Mutational analysis of an antibody Fv modeled against a Hymenobacter VapC toxin

The target was a VapC family toxin from a type II toxin-antitoxin system of Hymenobacter sp.

Target sequence: MSGRFLLDTNIIIAFLGREPAVLAHLTQAEYFAISCITAGELRYGAHNSGRVEANPHRIDELLRDAIVLGYDEQTSDLYARCKINLKRKGRPINENDLWIAATAMQHGLTLVSRDNDFAATDNLSLVRW

Starting Fv: VH: QVQLQQPGAELVKPGASVRLSCKASGYTFTDYFIYWVRQRPGQGLQSIGGILPYDGKTNFNERFKTKATLTVDKSSSIAYLQLNSLTSEDSAVYYCTRLQITLSSIWFDYWGQGTLVTVSA VL: DIQMTQTTSSLSASLGDRVTISCRASQDIYNNLNWYQQKPDGTVKLLIYYTSNLHSGVSSRFSGSGSGTDYSLTIKNLEQEDIATYFCQQGYSSPRTFGGGTKLEIK

This is the structural model for those sequences.
Amino acid sequence: MSGRFLLDTNIIIAFLGREPAVLAHLTQAEYFAISCITAGELRYGAHNSGRVEANPHRIDELLRDAIVLGYDEQTSDLYARCKINLKRKGRPINENDLWIAATAMQHGLTLVSRDNDFAATDNLSLVRW
Amino acid sequence: QVQLQQPGAELVKPGASVRLSCKASGYTFTDYFIYWVRQRPGQGLQSIGGILPYDGKTNFNERFKTKATLTVDKSSSIAYLQLNSLTSEDSAVYYCTRLQITLSSIWFDYWGQGTLVTVSA
Amino acid sequence: DIQMTQTTSSLSASLGDRVTISCRASQDIYNNLNWYQQKPDGTVKLLIYYTSNLHSGVSSRFSGSGSGTDYSLTIKNLEQEDIATYFCQQGYSSPRTFGGGTKLEIK
């Protein structure tokens, strides 16, 4: 049974580098998307690279056809619940990661990330590729 | 120039096995899934499954899981489809094709010429 | 599995005509629809990917459109070389399934 995934920035970078495990997982997936936060991180990274004009153009092409999920009132509620829960555990994560986690929970998606910081997040479906 | 080369025909007897080859050239063989697609006489196209040559990972259509085996030879850039326990229902043209994937879609961008498998008593 | 339906199995047209081949998915496939041409000799080539993008080297006489469950391939100014069977295919969900094909003949 194929999964429904929200892809974190590190997974998109691995995809651009054509990592075999990531390619295989994406080929099997039923659905995958990124958050608008991840889109922002990719665009920032492209501008911050040594080949800015080539990298930003490549990121624009990548994102043109991608499913990019924004956020709304429900996302903000999930963000707040996630943030307070992690604060109580003494395991805060950065703001970008909070919004990414909230996006995944809102849409019932499994977050795919190599970032260990997500592990403390309750009610988050999480896998590592 | 991407090319996928397949032999034209195979004649086999019921109950036997056959191994079909697909020689790839013009690209980095290990970076792309090779898929196999079957077309029975007068019928449409049906995906069998694919293999990623880098590590041999496969993605099978469930109905072919016991009928078919996918392998590769990385050094020669050849993908193989083995069909077991052949019956007349396995008589078909078998294509290899290369899978392309983006963040939004998957398609088959280059195709072999197809191998006609005839299973005849 | 997502079923792809091409209700017209065979179509006749004249040189210079414009034809439209239809394809319907059993559920929304979010524009993940591809078109392939199979010549009479069995050669298969990609024409269009993701609803409307022409594959490299494909004539601009071909175009694709659609959304949701309903998609179409349009061929304008028919030429003799367009004699073929045309297949749609969804790229959304595994297994990526094909339509039954529409055979185009020139009278």

The site comprised a largely hydrophobic helical surface (I12, F15, P20, L23, A24, L26, T27, L62), strand residues including R4, Y31, F32 and I67, and polar positions such as R18, Q28, E30 and D65. The prefixes H: and L: mark the binder's heavy and light chains, each numbered sequentially, and unprefixed residues belong to the target. All structures, and all judgments of whether binding rose, fell or held, were computed rather than measured. Each trial was compared with the parent, the best design up to that point.

Trial 1 introduced H:I106E in CDR-H3, where the isoleucine had rested against T27. The mutation was expected to weaken the complex greatly and was not kept. No reliable pose was obtained, but placing a carboxylate at a nonpolar contact probably carried a desolvation cost.

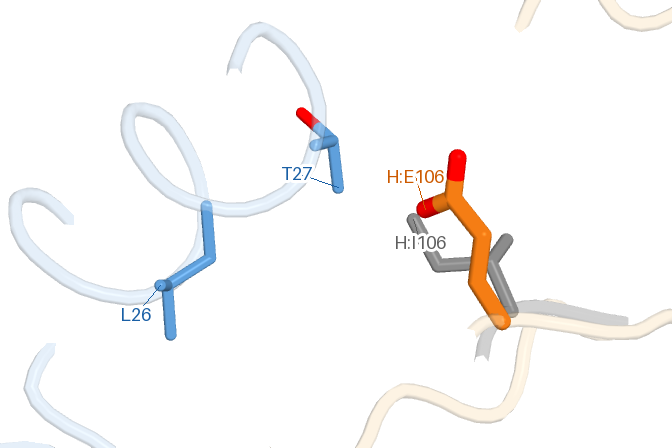
H:I106E near target L26 and T27, with the old side chain in gray, the new one in orange and target residues in blue. Here and below, any dashes link polar atoms that lie close in one sampled model; the description keeps to bonds found in a majority of the models.

Trial 2 combined L:Y92W and L:S94Y in CDR-L3. The tyrosine had contacted Y31, while the serine only grazed Q28. Modeled binding moved downward, and the parent was retained. The placement of this variant was also uncertain, so crowding by the larger rings remained a conjecture.

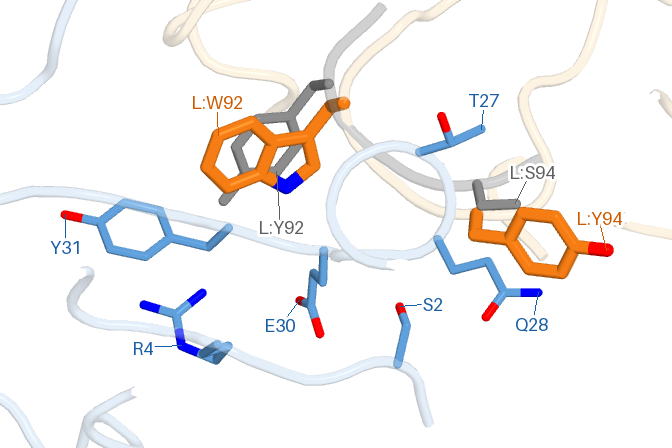
L:Y92W and L:S94Y with nearby target residues, including R4, Q28, E30 and Y31.

Trial 3 paired H:Y54A in CDR-H2 with L:Y30E in CDR-L1. H:Y54 had lain against P20, and L:Y30 had no stable target contact. The model suggested much tighter binding, and the variant became the parent. L:E30 formed a salt bridge with R4, while H:A54 scarcely reached P20. Elsewhere, H:N59 gained a hydrogen bond to T27, H:I101 met L23 and H:T102 met D65, whereas H:Y32, H:Y35 and H:K57 lost packing contacts. The new charge pair was a plausible source of the gain, although the smaller H:A54 may also have let the Fv settle differently.

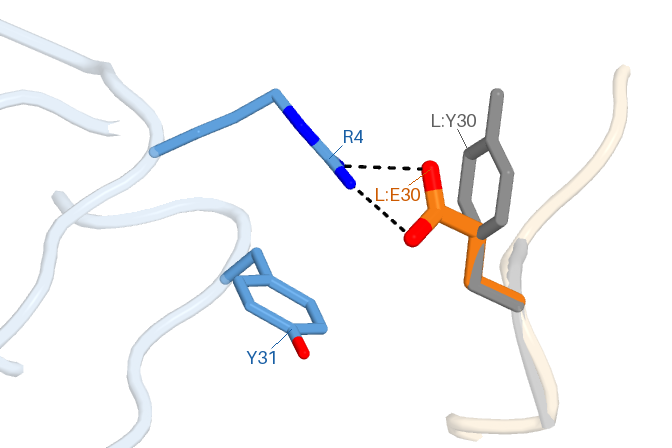
L:Y30E beside target R4 and Y31, with the old binder overlaid on the new pose.

Trial 4 tested H:N59Q with H:L103Y. In CDR-H2, H:N59 had hydrogen-bonded to T27 and Q28, while H:L103 of CDR-H3 sat among I12, F15, L62 and A66. Binding was expected to be far weaker than the parent's, and both mutations were dropped. The glutamine kept those bonds and added one to the A24 backbone, and the tyrosine additionally reached L63, so the contacts did not explain the loss. The hydrophobic pocket may have accommodated a bulky, hydroxyl-bearing ring poorly.

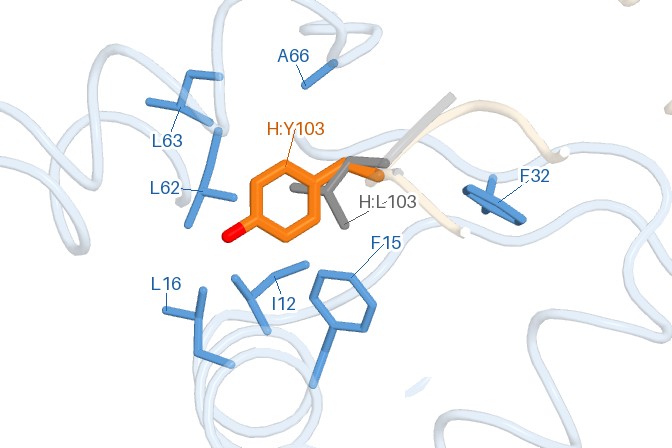
H:L103Y among target residues including I12, F15, L62, L63 and A66.

Trial 5 made two conservative mutations, H:D31N in CDR-H1 and H:L103I. H:D31 had contacted R18 through packing and a backbone hydrogen bond, and H:L103 occupied the pocket just described. Predicted binding was weaker, so the parent stood. Both new residues kept their partners, although H:I106 lost T27 and a few contacts appeared elsewhere. Removal of a negative charge near R18, or a poorer fit of the β-branched isoleucine, could have been responsible.

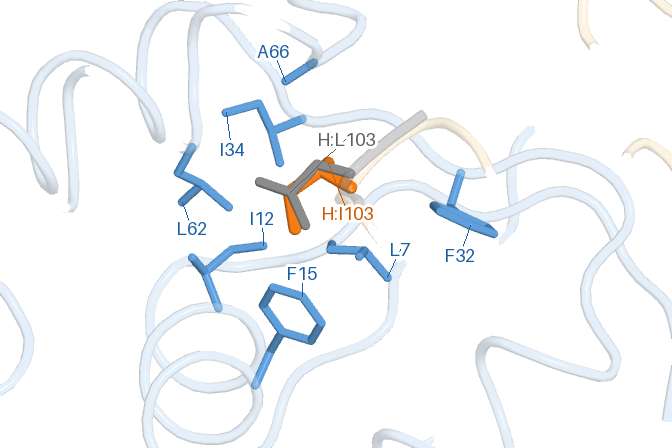
H:L103I among target residues including I12, F15, L62 and A66.

Trial 6 introduced H:I106L alone, replacing the isoleucine that lay against T27. Binding rose in the model, and the mutation was carried forward. The leucine kept T27 and also reached F32. Branching one carbon farther from the backbone apparently let an equally hydrophobic side chain cover more of this surface.

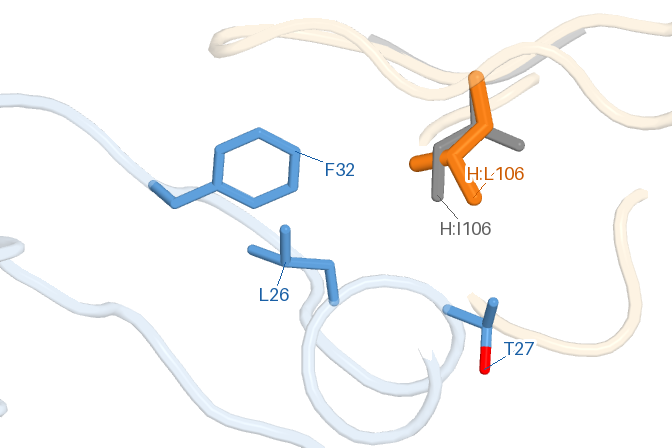
H:I106L beside target L26, T27 and F32.

Trial 7 combined H:F33Q in CDR-H1 with L:R96Q in CDR-L3. The phenylalanine had covered L23, A24 and T27, and the arginine had hydrogen-bonded to the backbone of T27 and A29. The pair was expected to weaken the complex severely and was discarded. The model could not place the variant with confidence. Glutamine probably replaced neither the aromatic face nor the guanidinium donors well, but the two effects were not separated.

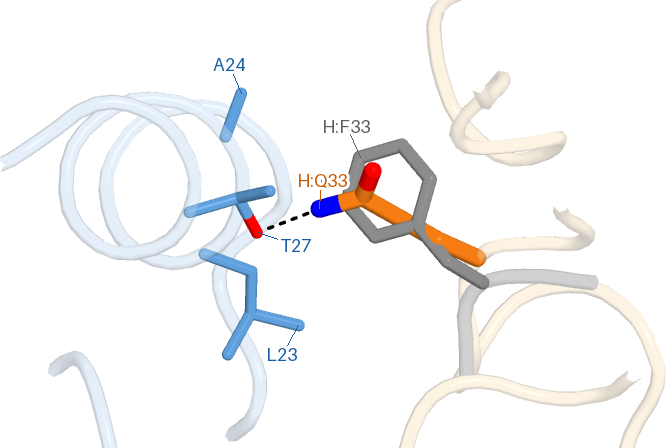
H:F33Q beside target L23, A24 and T27.

Trial 8 tested H:L106S with L:Y92A. In the parent, H:L106 contacted T27 and F32, while L:Y92 hydrogen-bonded to R4 and rested on target E30. Modeled binding moved sharply downward, leaving the parent in place. The serine made no lasting contact, and the alanine only brushed A29 and E30. H:F33 also lost L23, and H:I101 lost F15. Both side chains were probably too short to reach their former partners.

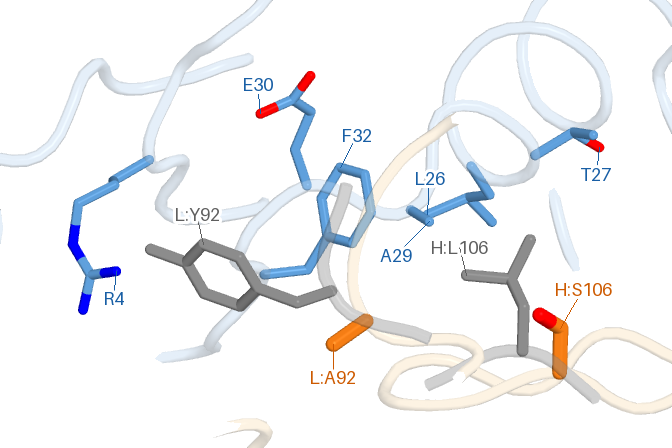
L:Y92A and H:L106S with target residues including R4, T27, E30 and F32.

Trial 9 paired H:I101L in CDR-H3 with L:S93N in CDR-L3. H:I101 had packed against F15, L23 and L26, and L:S93 had marginal contact with target E30. The model suggested much looser binding, and neither mutation was kept. Local contacts were unchanged, but the H:N59 bond to T27, the H:L106 contact with F32 and the L:R96 bond to A29 disappeared. A subtle change of shape may therefore have shifted the surrounding interface.

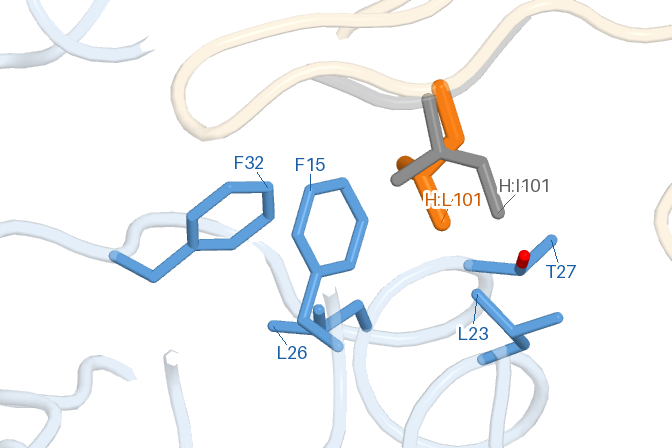
H:I101L among target F15, L23, L26, T27 and F32.

Trial 10 introduced H:L52E and H:N59S in CDR-H2, where the leucine had contacted P20 and L23 and the asparagine had hydrogen-bonded to T27. Binding was expected to be weaker than the parent's, and the variant was set aside. The glutamate retained only P20, the serine hardly reached Q28, and H:D55 lost its contact with P20. Reduced hydrophobic coverage and the missing hydrogen bond were both likely contributors.

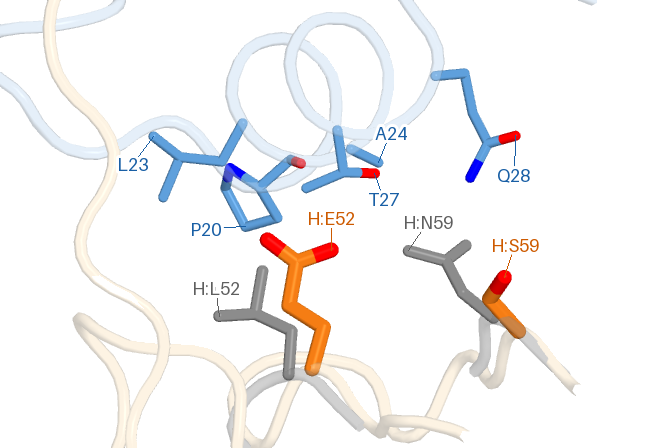
H:L52E and H:N59S beside target P20, L23, A24, T27 and Q28.

Trial 11 combined H:W107M in CDR-H3 with L:N53R in CDR-L2. Neither original residue had a persistent target contact. Predicted binding was stronger, and the variant became the parent. L:R53 lay against D65, forming a salt bridge and a hydrogen bond to its backbone. The framework residue L:Y49 also gained packing and a hydrogen bond with D65, while H:S104 lost A66. Since H:M107 made no steady contact, engagement of D65 was the likelier explanation, although an indirect effect on CDR-H3 was not excluded.

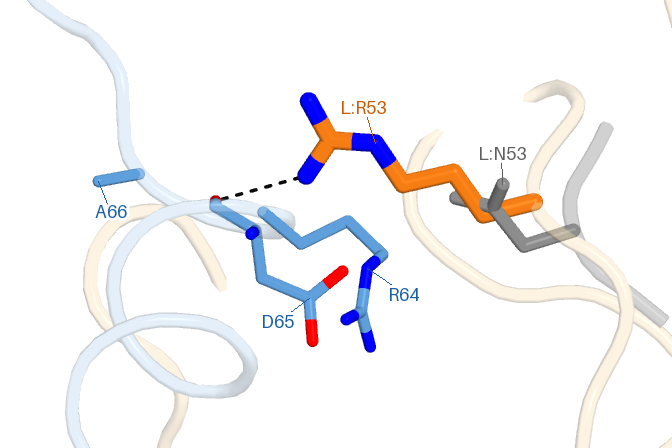
L:N53R beside target R64, D65 and A66.

Trial 12 tested H:Y32W in CDR-H1 with H:S104N in CDR-H3. The tyrosine had only skimmed R18, and the serine had hydrogen-bonded to the D65 backbone and touched I67. Binding held about steady in the model, so the parent was retained. The tryptophan packed against R18, while the asparagine contacted D65, A66 and I67 and bonded to D65 backbone to backbone. Further hydrogen bonds appeared elsewhere, and the contacts did not reveal why these additions brought no net benefit.

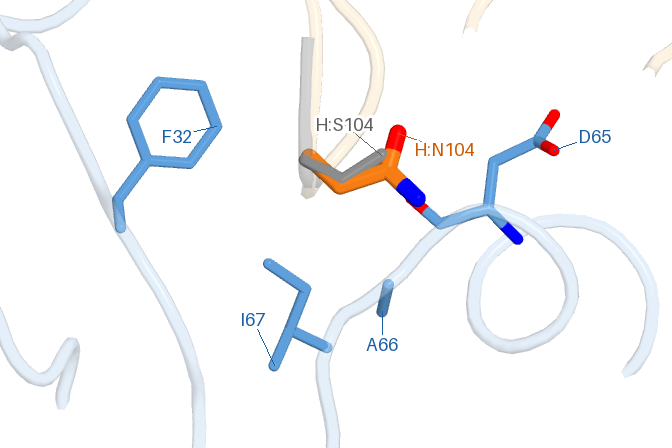
H:S104N beside target F32, D65, A66 and I67.

Trial 13 introduced L:S93H, replacing a serine that now rested against target E30. The mutation was expected to leave the complex essentially unchanged and was not adopted. The histidine added a hydrogen bond to target E30, but L:E30 came close to that same glutamate. Repulsion between the two may have offset the new bond.

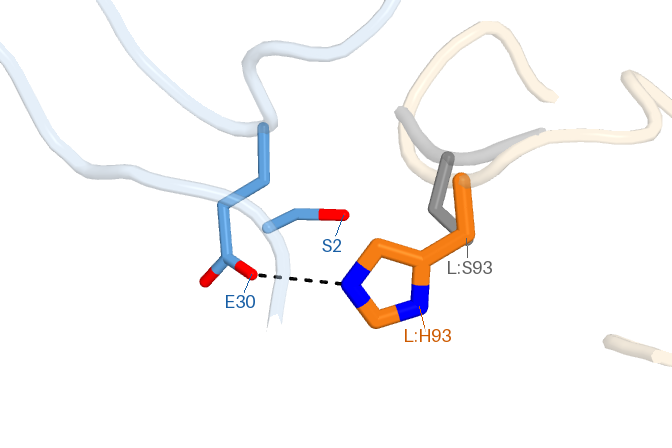
L:S93H beside target S2 and E30.

Trial 14 paired H:T102G in CDR-H3 with the reversion L:R53N. Both parent residues had contacted D65, the arginine through its salt bridge, hydrogen bond and packing. Modeled binding moved downward, and the parent was kept. The glycine only grazed F32, and the asparagine was almost out of reach of D65. This supported the value of engaging D65, without isolating either residue's share.

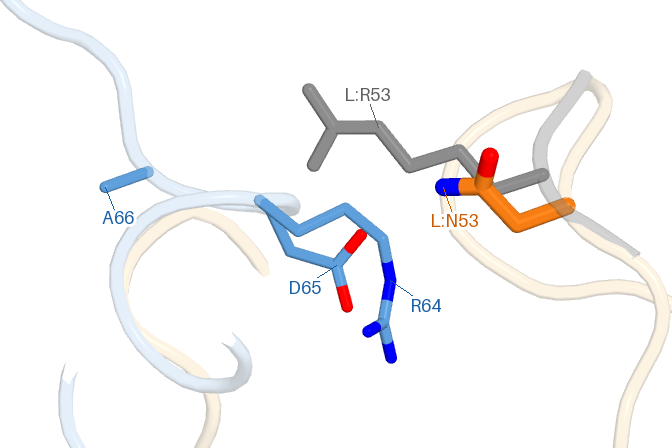
L:R53N beside target R64, D65 and A66.

The best design overall came from trial 11 and carried H:Y54A, H:I106L, H:W107M, L:Y30E and L:N53R. Its interface was modeled with confidence, and it was predicted to bind far better than the starting Fv.

Final Fv: VH: QVQLQQPGAELVKPGASVRLSCKASGYTFTDYFIYWVRQRPGQGLQSIGGILPADGKTNFNERFKTKATLTVDKSSSIAYLQLNSLTSEDSAVYYCTRLQITLSSLMFDYWGQGTLVTVSA VL: DIQMTQTTSSLSASLGDRVTISCRASQDIENNLNWYQQKPDGTVKLLIYYTSRLHSGVSSRFSGSGSGTDYSLTIKNLEQEDIATYFCQQGYSSPRTFGGGTKLEIK

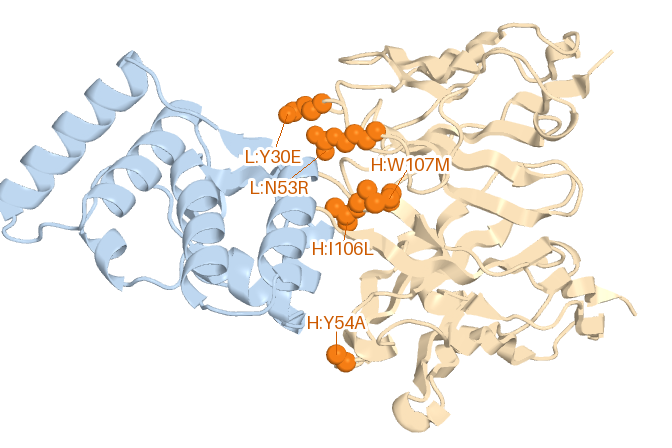
The final complex, with the target in pale blue, the binder in pale orange and side chains that differ from the start as orange spheres.

Overall, the predictions favored a closely fitted hydrophobic center: H:I101 on F15, L23 and L26, H:L103 among I12, F15, L62 and A66, and H:L106 on T27 and F32, flanked by H:F33 and H:L52 over L23. Around it, they favored complementary charges, with acidic L:E30 facing R4 and basic L:R53 facing D65. The preferred design also kept hydrogen bonds from H:N59 to T27 and Q28, L:Y92 to R4, and L:R96 to the T27 and A29 backbone. Only the leucine at H:106 was shown to help on its own, so the other preferences rested on paired mutations.

The predictions argued against charged or small polar residues at the hydrophobic positions, and against shortening the side chains that supplied those hydrogen bonds. Even leucine and isoleucine could not be assumed interchangeable in CDR-H3, and extra contacts at H:32, H:104 or L:93 gave no predicted advantage.